# Side-chain replacements in a minibinder for a bacterial ferredoxin subunit

The target was the ferredoxin subunit of a bacterial non-heme iron oxygenase.

Target sequence: MAMEKIAKLEDIPEGTMQHVEVGLEDVAIYHTSDGVYATSDVCTHASEQLSRGRLDGCIVACPKHGGKFDVRTGAAVAFPCVIPLQTFPVEIRDGMVYVDVD

Starting binder sequence: SLIDDEEFIESVREFFDEIEDEEDADDEEEIMWFIEVVEDNAERFGPRVLRVIIEMLERIRDRPGISEEIRRKIDKLIKRAEEVIRELENQ

Predicted structure:
Amino acid sequence: MAMEKIAKLEDIPEGTMQHVEVGLEDVAIYHTSDGVYATSDVCTHASEQLSRGRLDGCIVACPKHGGKFDVRTGAAVAFPCVIPLQTFPVEIRDGMVYVDVD
Amino acid sequence: SLIDDEEFIESVREFFDEIEDEEDADDEEEIMWFIEVVEDNAERFGPRVLRVIIEMLERIRDRPGISEEIRRKIDKLIKRAEEVIRELENQ
């Protein structure tokens, strides 16, 4: 596993998300009250950036059509989103966010 | 596993309610998009979700002014969804 250092956690306030490019992957980092999670930033329905949408708890809403995913699991939880997001492991080390895209 | 939970069902109904509140020809674009999402993903849904989808498709089909092309697509999709339900429940 090759964890990549992405950002300072303090730069991603709780309740927010951030787009990052990790290798060849477009990744969204979500700072929720439950923890920090990472998924593909590409909505499986419309290819929109999820990080441009809205985050409510652990549920991200796609900006275009109101479909939703659970960021902890990648599961599609609201129509028209059906195909789950790819998720990536996250570790927090010394206030820094690390992600493994492999 | 198949998508068949109550929260997802509610999201389908909410999406359809938004289509029904539209006043103009943009309805046909959203209707076609709904049809395409269902066509592309029919095998991912369980029987409860499929029954709600059939209900929504029937309401669209019965709208005055719906094109014959859309009506034919809906009829074909309903038959496909009914077949999937039968297979899921007859095992």

Every structure and binding effect described here was predicted by computation rather than measured.

## Mutant 1: F8L

Under F8L, predicted binding to the target was far worse. Phe8, in the binder's first helix, had rested against Val77, Ala78 and Phe79 in a target loop. With leucine there, the complex could not be modelled reliably. Leucine is also hydrophobic, so the loss suggested a need for the ring's size or flat shape. The starting design remained the baseline.

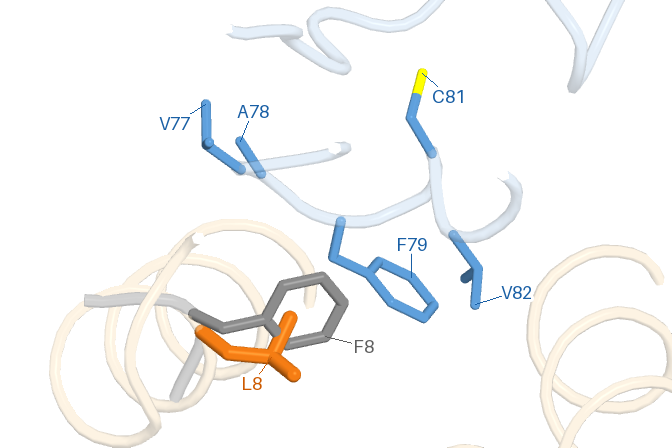
F8L laid onto the starting design's pose near target Val77, Ala78 and Phe79, with the old side chain gray, the new one orange and target residues blue. Here and below, any dashes link polar atoms that lie close in one sampled model; the text follows the consensus of the predictions, so the two can differ.

## Mutant 2: S11A

For predicted binding, S11A was highly detrimental. Ser11, also in the first helix, had touched target Ala78 and hydrogen-bonded to the backbone of Phe79. Alanine lacks the hydroxyl for that bond, which may explain why no dependable binding arrangement emerged. Serine was retained.

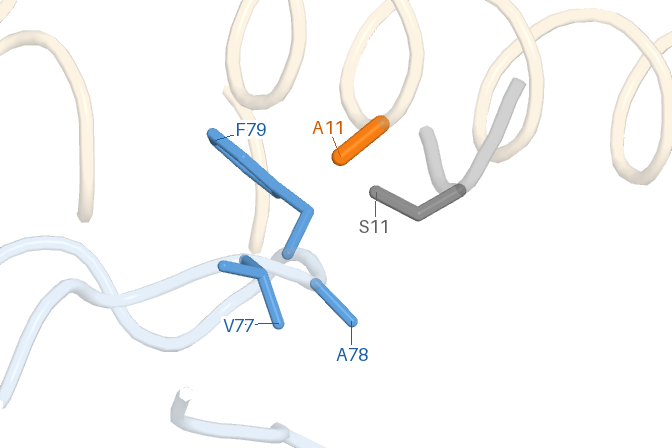
S11A beside target Val77, Ala78 and Phe79.

## Mutant 3: F8R/V37Y

F8R/V37Y was likely a major setback. It put a charge where binder Phe8 had met a nonpolar surface, and a bulky ring where Val37, in the second helix, had fitted against target Phe79 and Pro80. The binder's placement became uncertain. Either replacement could have been responsible, and neither was kept.

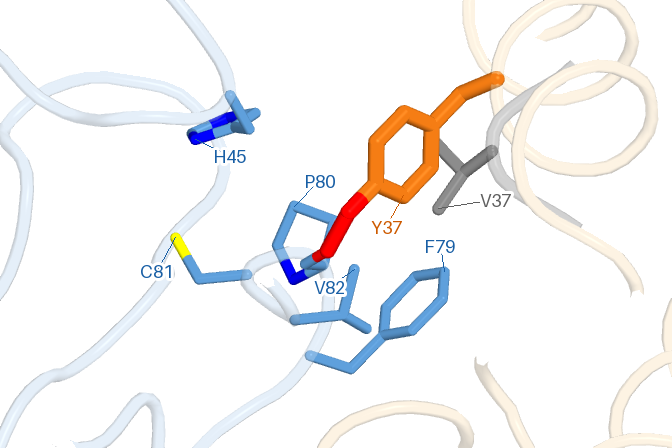
The V37Y replacement near target His45, Phe79 and Pro80.

## Mutant 4: F8M

Carrying F8M, the binder was expected to attach less firmly. Met8 still reached target Ala78 and Phe79 but lost Val77. A long, flexible side chain apparently covered only part of the surface that the ring had occupied, and the baseline kept phenylalanine.

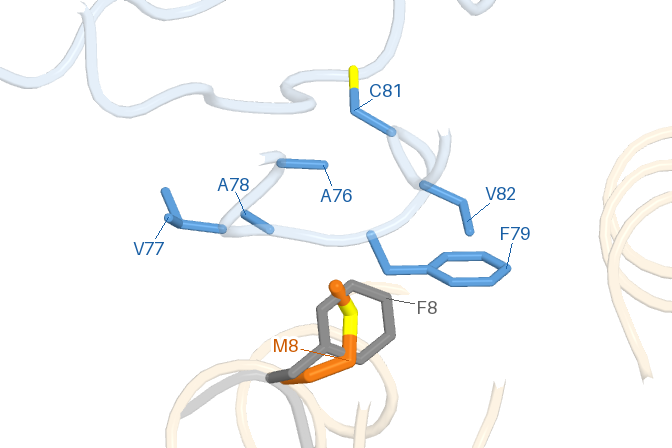
F8M alongside target Val77, Ala78 and Phe79.

## Mutant 5: S11F/V37Y

Under S11F/V37Y, modelled binding was much poorer, and no trustworthy complex was obtained. Phe11 could not supply serine's hydrogen bond to the target backbone, and both new rings may have crowded target Phe79. Their separate effects were unknown, and the pair was discarded.

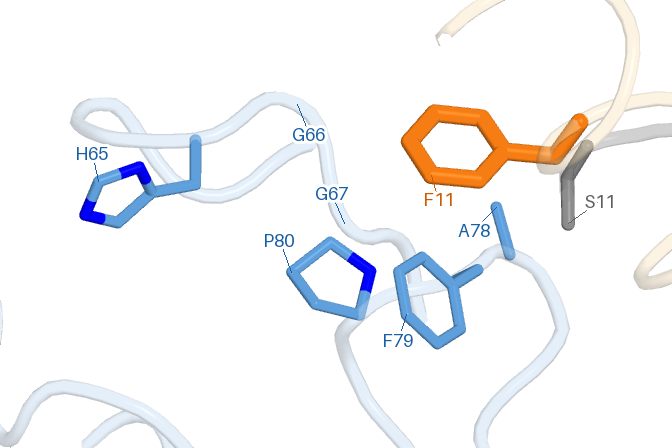
S11F laid onto the starting design's pose near target Ala78, Phe79 and Pro80.

## Mutant 6: F8Y

For computed binding to the target, F8Y was beneficial. Tyr8 preserved the ring's contacts with target Val77, Ala78 and Phe79 and added a hydrogen bond to the backbone of Cys81. Tyrosine is phenylalanine with a hydroxyl at its tip, so the gain plausibly came from adding a polar anchor without disturbing the fit. This mutant became the baseline.

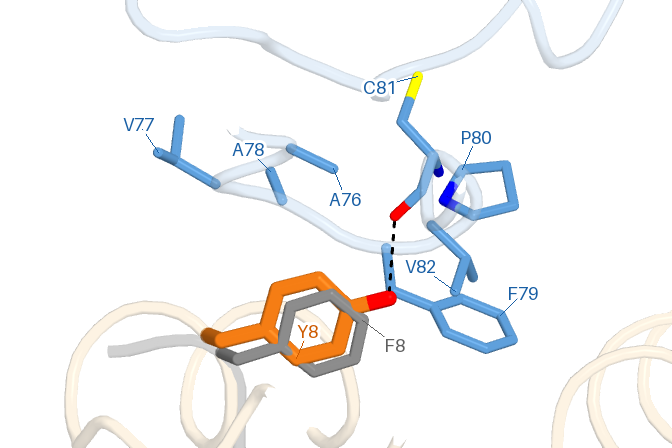
F8Y with target Val77, Ala78, Phe79 and Cys81.

## Mutant 7: I3V/N41E

I3V/N41E was predicted to be a setback. Binder Ile3, in the N-terminal loop, and Asn41, in the second helix, had both leaned on target Val82. The shorter Val3 only grazed Val82 and Ala76, while Glu41 kept its contact but brought a charge beside a hydrophobic side chain. Either effect could have been costly, and the baseline did not change.

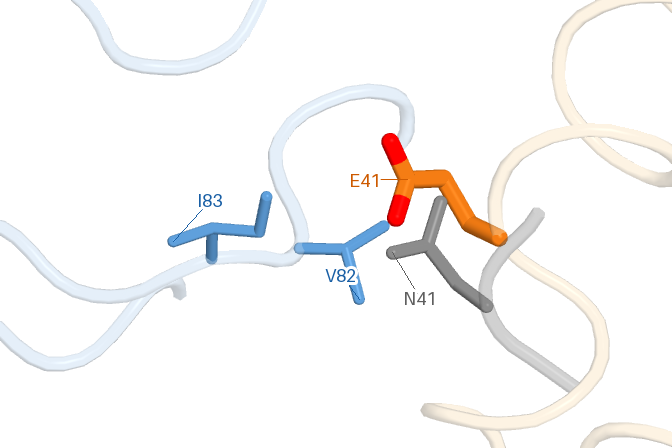
The N41E replacement near target Val82 and Ile83.

## Mutant 8: F15V/V37I

Carrying F15V/V37I, the binder was expected to attach about as firmly as the baseline. Val15, in the first helix, still touched target Phe79 despite being smaller. Ile37 kept Phe79 and Pro80 and also reached target His45, while binder Trp33 gained contact with Phe79. A loss and a gain may have cancelled, or both replacements may have been harmless. Neither was carried forward.

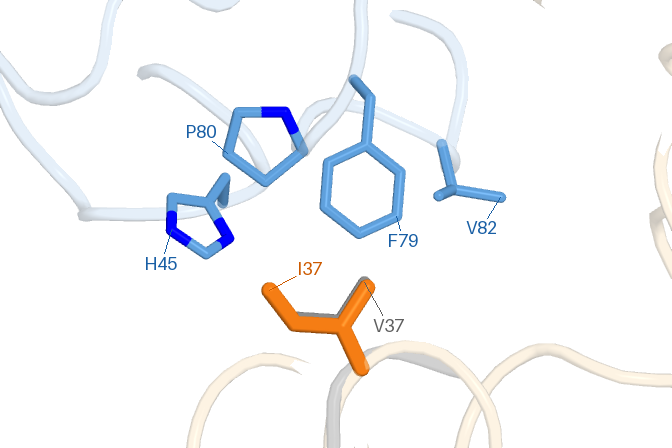
The V37I replacement near target His45, Phe79 and Pro80.

## Mutant 9: R44Q

Under R44Q, predicted binding was essentially unaffected. Gln44, in the second helix, lay against target Val82 and Ile83 just as arginine had. Those nonpolar partners probably used the side chain's carbon stem and had little need of its charge. Arginine stayed in the baseline.

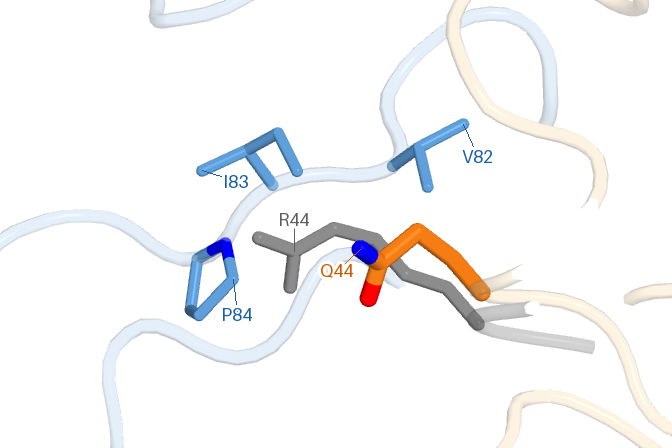
R44Q beside target Val82, Ile83 and Pro84.

## Mutant 10: Y8H

For modelled binding, Y8H was severely detrimental, leaving the binder without a well-defined position. Histidine's ring is smaller and more polar than tyrosine's. It presumably could neither cover target Val77, Ala78 and Phe79 as well nor reach the Cys81 backbone. Tyr8 was retained.

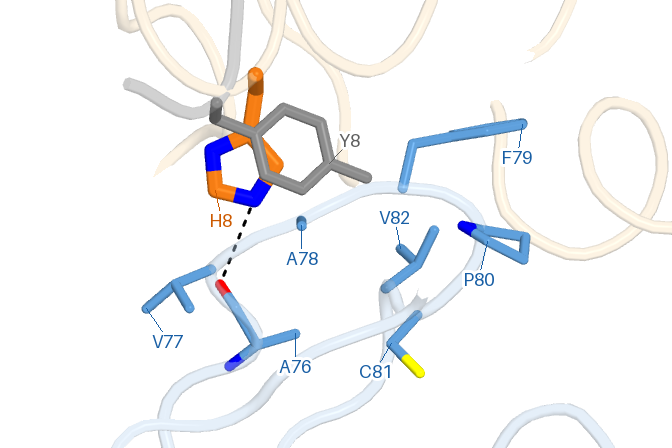
Y8H near the target loop from Ala76 to Val82.

## Mutant 11: Y8W

Y8W was likely a large step backward. Yet Trp8 still touched target Val77, Ala78 and Phe79 and hydrogen-bonded to the Cys81 backbone. Elsewhere, binder Val37 lost target Pro80 and binder Trp33 gained Phe79. The larger ring may have shifted the binder, but the contacts did not account for so great a decline. The baseline stood.

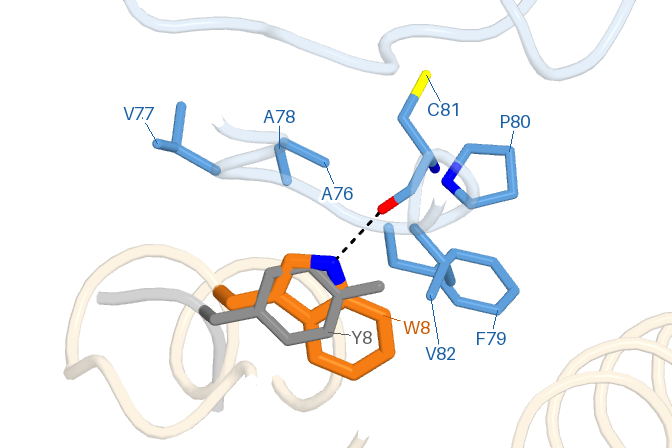
Y8W with target Val77, Ala78, Phe79 and Cys81.

## Mutant 12: Y8L/F34M

Carrying Y8L/F34M, the binder was predicted to attach far less firmly, and the modelled complex was unreliable. The pair removed Tyr8's ring and hydroxyl, along with the second-helix ring of Phe34 that had met target Phe79. Leucine at position 8 had already been very damaging alone, so little could be learned about Met34. Both were dropped.

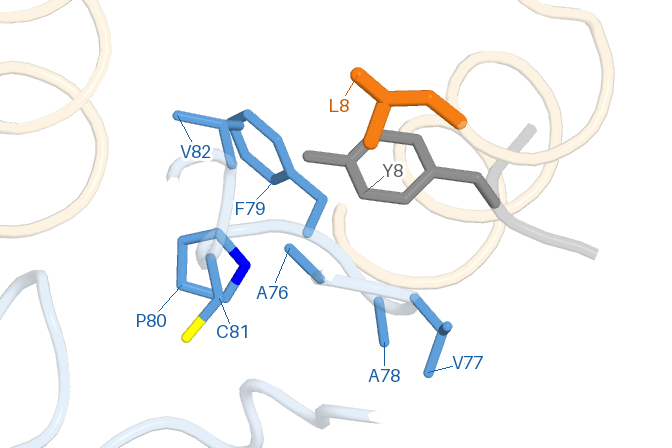
The Y8L replacement near target Val77, Ala78, Phe79 and Cys81.

## Mutant 13: M32R/W33V

Under M32R/W33V, computed binding was better. Position 32, in the second helix, made no consistent target contact before or after. Its neighbor Trp33 had lain against target His45, His65 and Pro80, which Val33 only brushed. Meanwhile, binder Phe15 gained contact with Pro80, and binder Glu30 formed a hydrogen bond to His65.

Removing the bulky ring may have let these other residues settle against the target, although neither replacement was tested alone. Both joined Tyr8 in the new baseline.

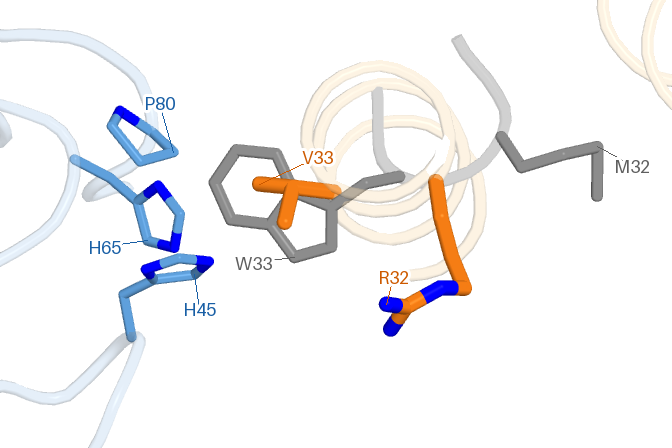
W33V and M32R, shown with target His45, His65 and Pro80.

## Mutant 14: Y8N

For predicted binding, Y8N was strongly detrimental. Asn8 made only glancing contact with target Val77, Ala78 and Phe79, and the bond to Cys81 disappeared. Asparagine can form hydrogen bonds, but it was probably too short to reach that backbone and too polar to replace the ring. Tyrosine stayed.

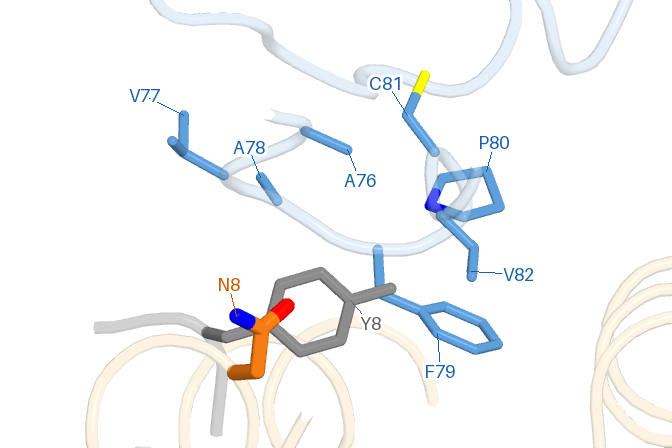
Y8N beside target Val77, Ala78, Phe79 and Cys81.

## Mutant 15: E30H

E30H was likely a wash for binding. In the binder's second helix, Glu30's hydrogen bond to target His65 gave way to packing between the two histidines. Either the new contact compensated or the bond had contributed little, which cautioned against crediting it for the gain in mutant 13. The baseline kept glutamate.

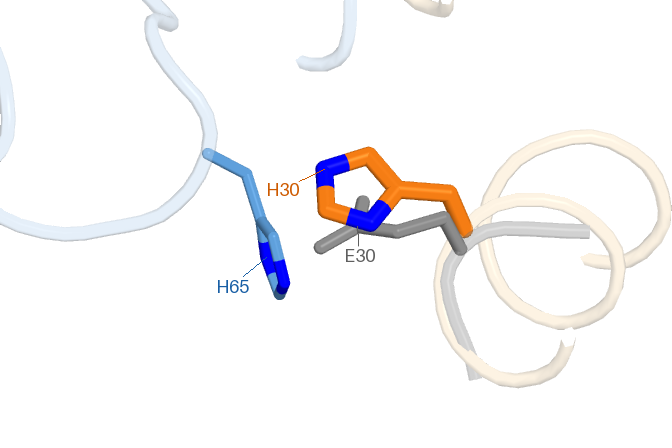
E30H next to target His65.

## Mutant 16: E29D

Carrying E29D, the binder was expected to attach with roughly equal firmness. Glu29, in the second helix, had only skimmed target Lys64 and His65, and the shorter Asp29 had no lasting contact. So marginal an interaction apparently cost little to lose. The replacement was not adopted.

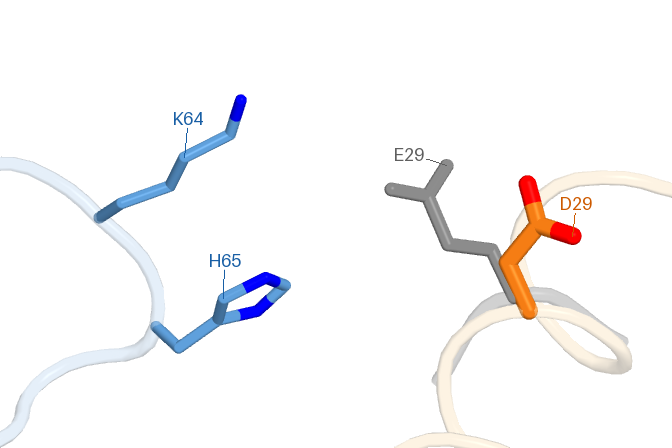
E29D near target Lys64 and His65.

## The resulting design

The best design overall was mutant 13, which carried F8Y/M32R/W33V. It was predicted to bind far better than the starting design, and its interface was modelled with confidence.

Final binder sequence: SLIDDEEYIESVREFFDEIEDEEDADDEEEIRVFIEVVEDNAERFGPRVLRVIIEMLERIRDRPGISEEIRRKIDKLIKRAEEVIRELENQ

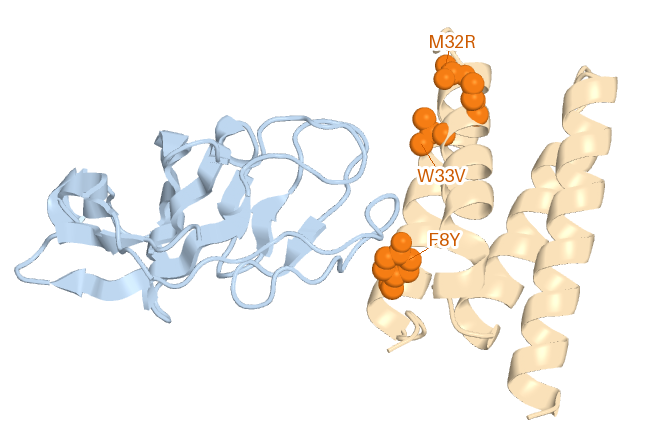
The final complex, with the target pale blue, the binder pale orange and the side chains that differ from the start as orange spheres.

## What the predictions favored against this target

The interface centered on the target loop from Val77 to Ile83, and the predictions favored nonpolar packing combined with hydrogen bonds to its backbone. Binder position 8 preferred tyrosine, which covered Val77, Ala78 and Phe79 and bonded to Cys81. Phenylalanine came next, methionine was worse, and leucine, histidine, asparagine and tryptophan were far worse. Position 11 favored serine, probably for its bond to the Phe79 backbone.

Binder Val12, Phe15, Phe34 and Val37 formed a hydrophobic surface around target Phe79, with Phe15 and Val37 also meeting Pro80. Valine at 15 and isoleucine at 37 were tolerated together, whereas tyrosine at 37 appeared only in much poorer pairs. Binder Ile3, Asn41, Arg44 and Phe45 surrounded target Val82, where the predictions disfavored shortening position 3 while making 41 acidic.

Near target His65, they favored a small valine at binder position 33, at least alongside Arg32. Positions 29, 30 and 44 each accepted the alternative tried. The clearest things to avoid were changing the size of the ring at position 8, removing it, or giving up the hydroxyl at position 11.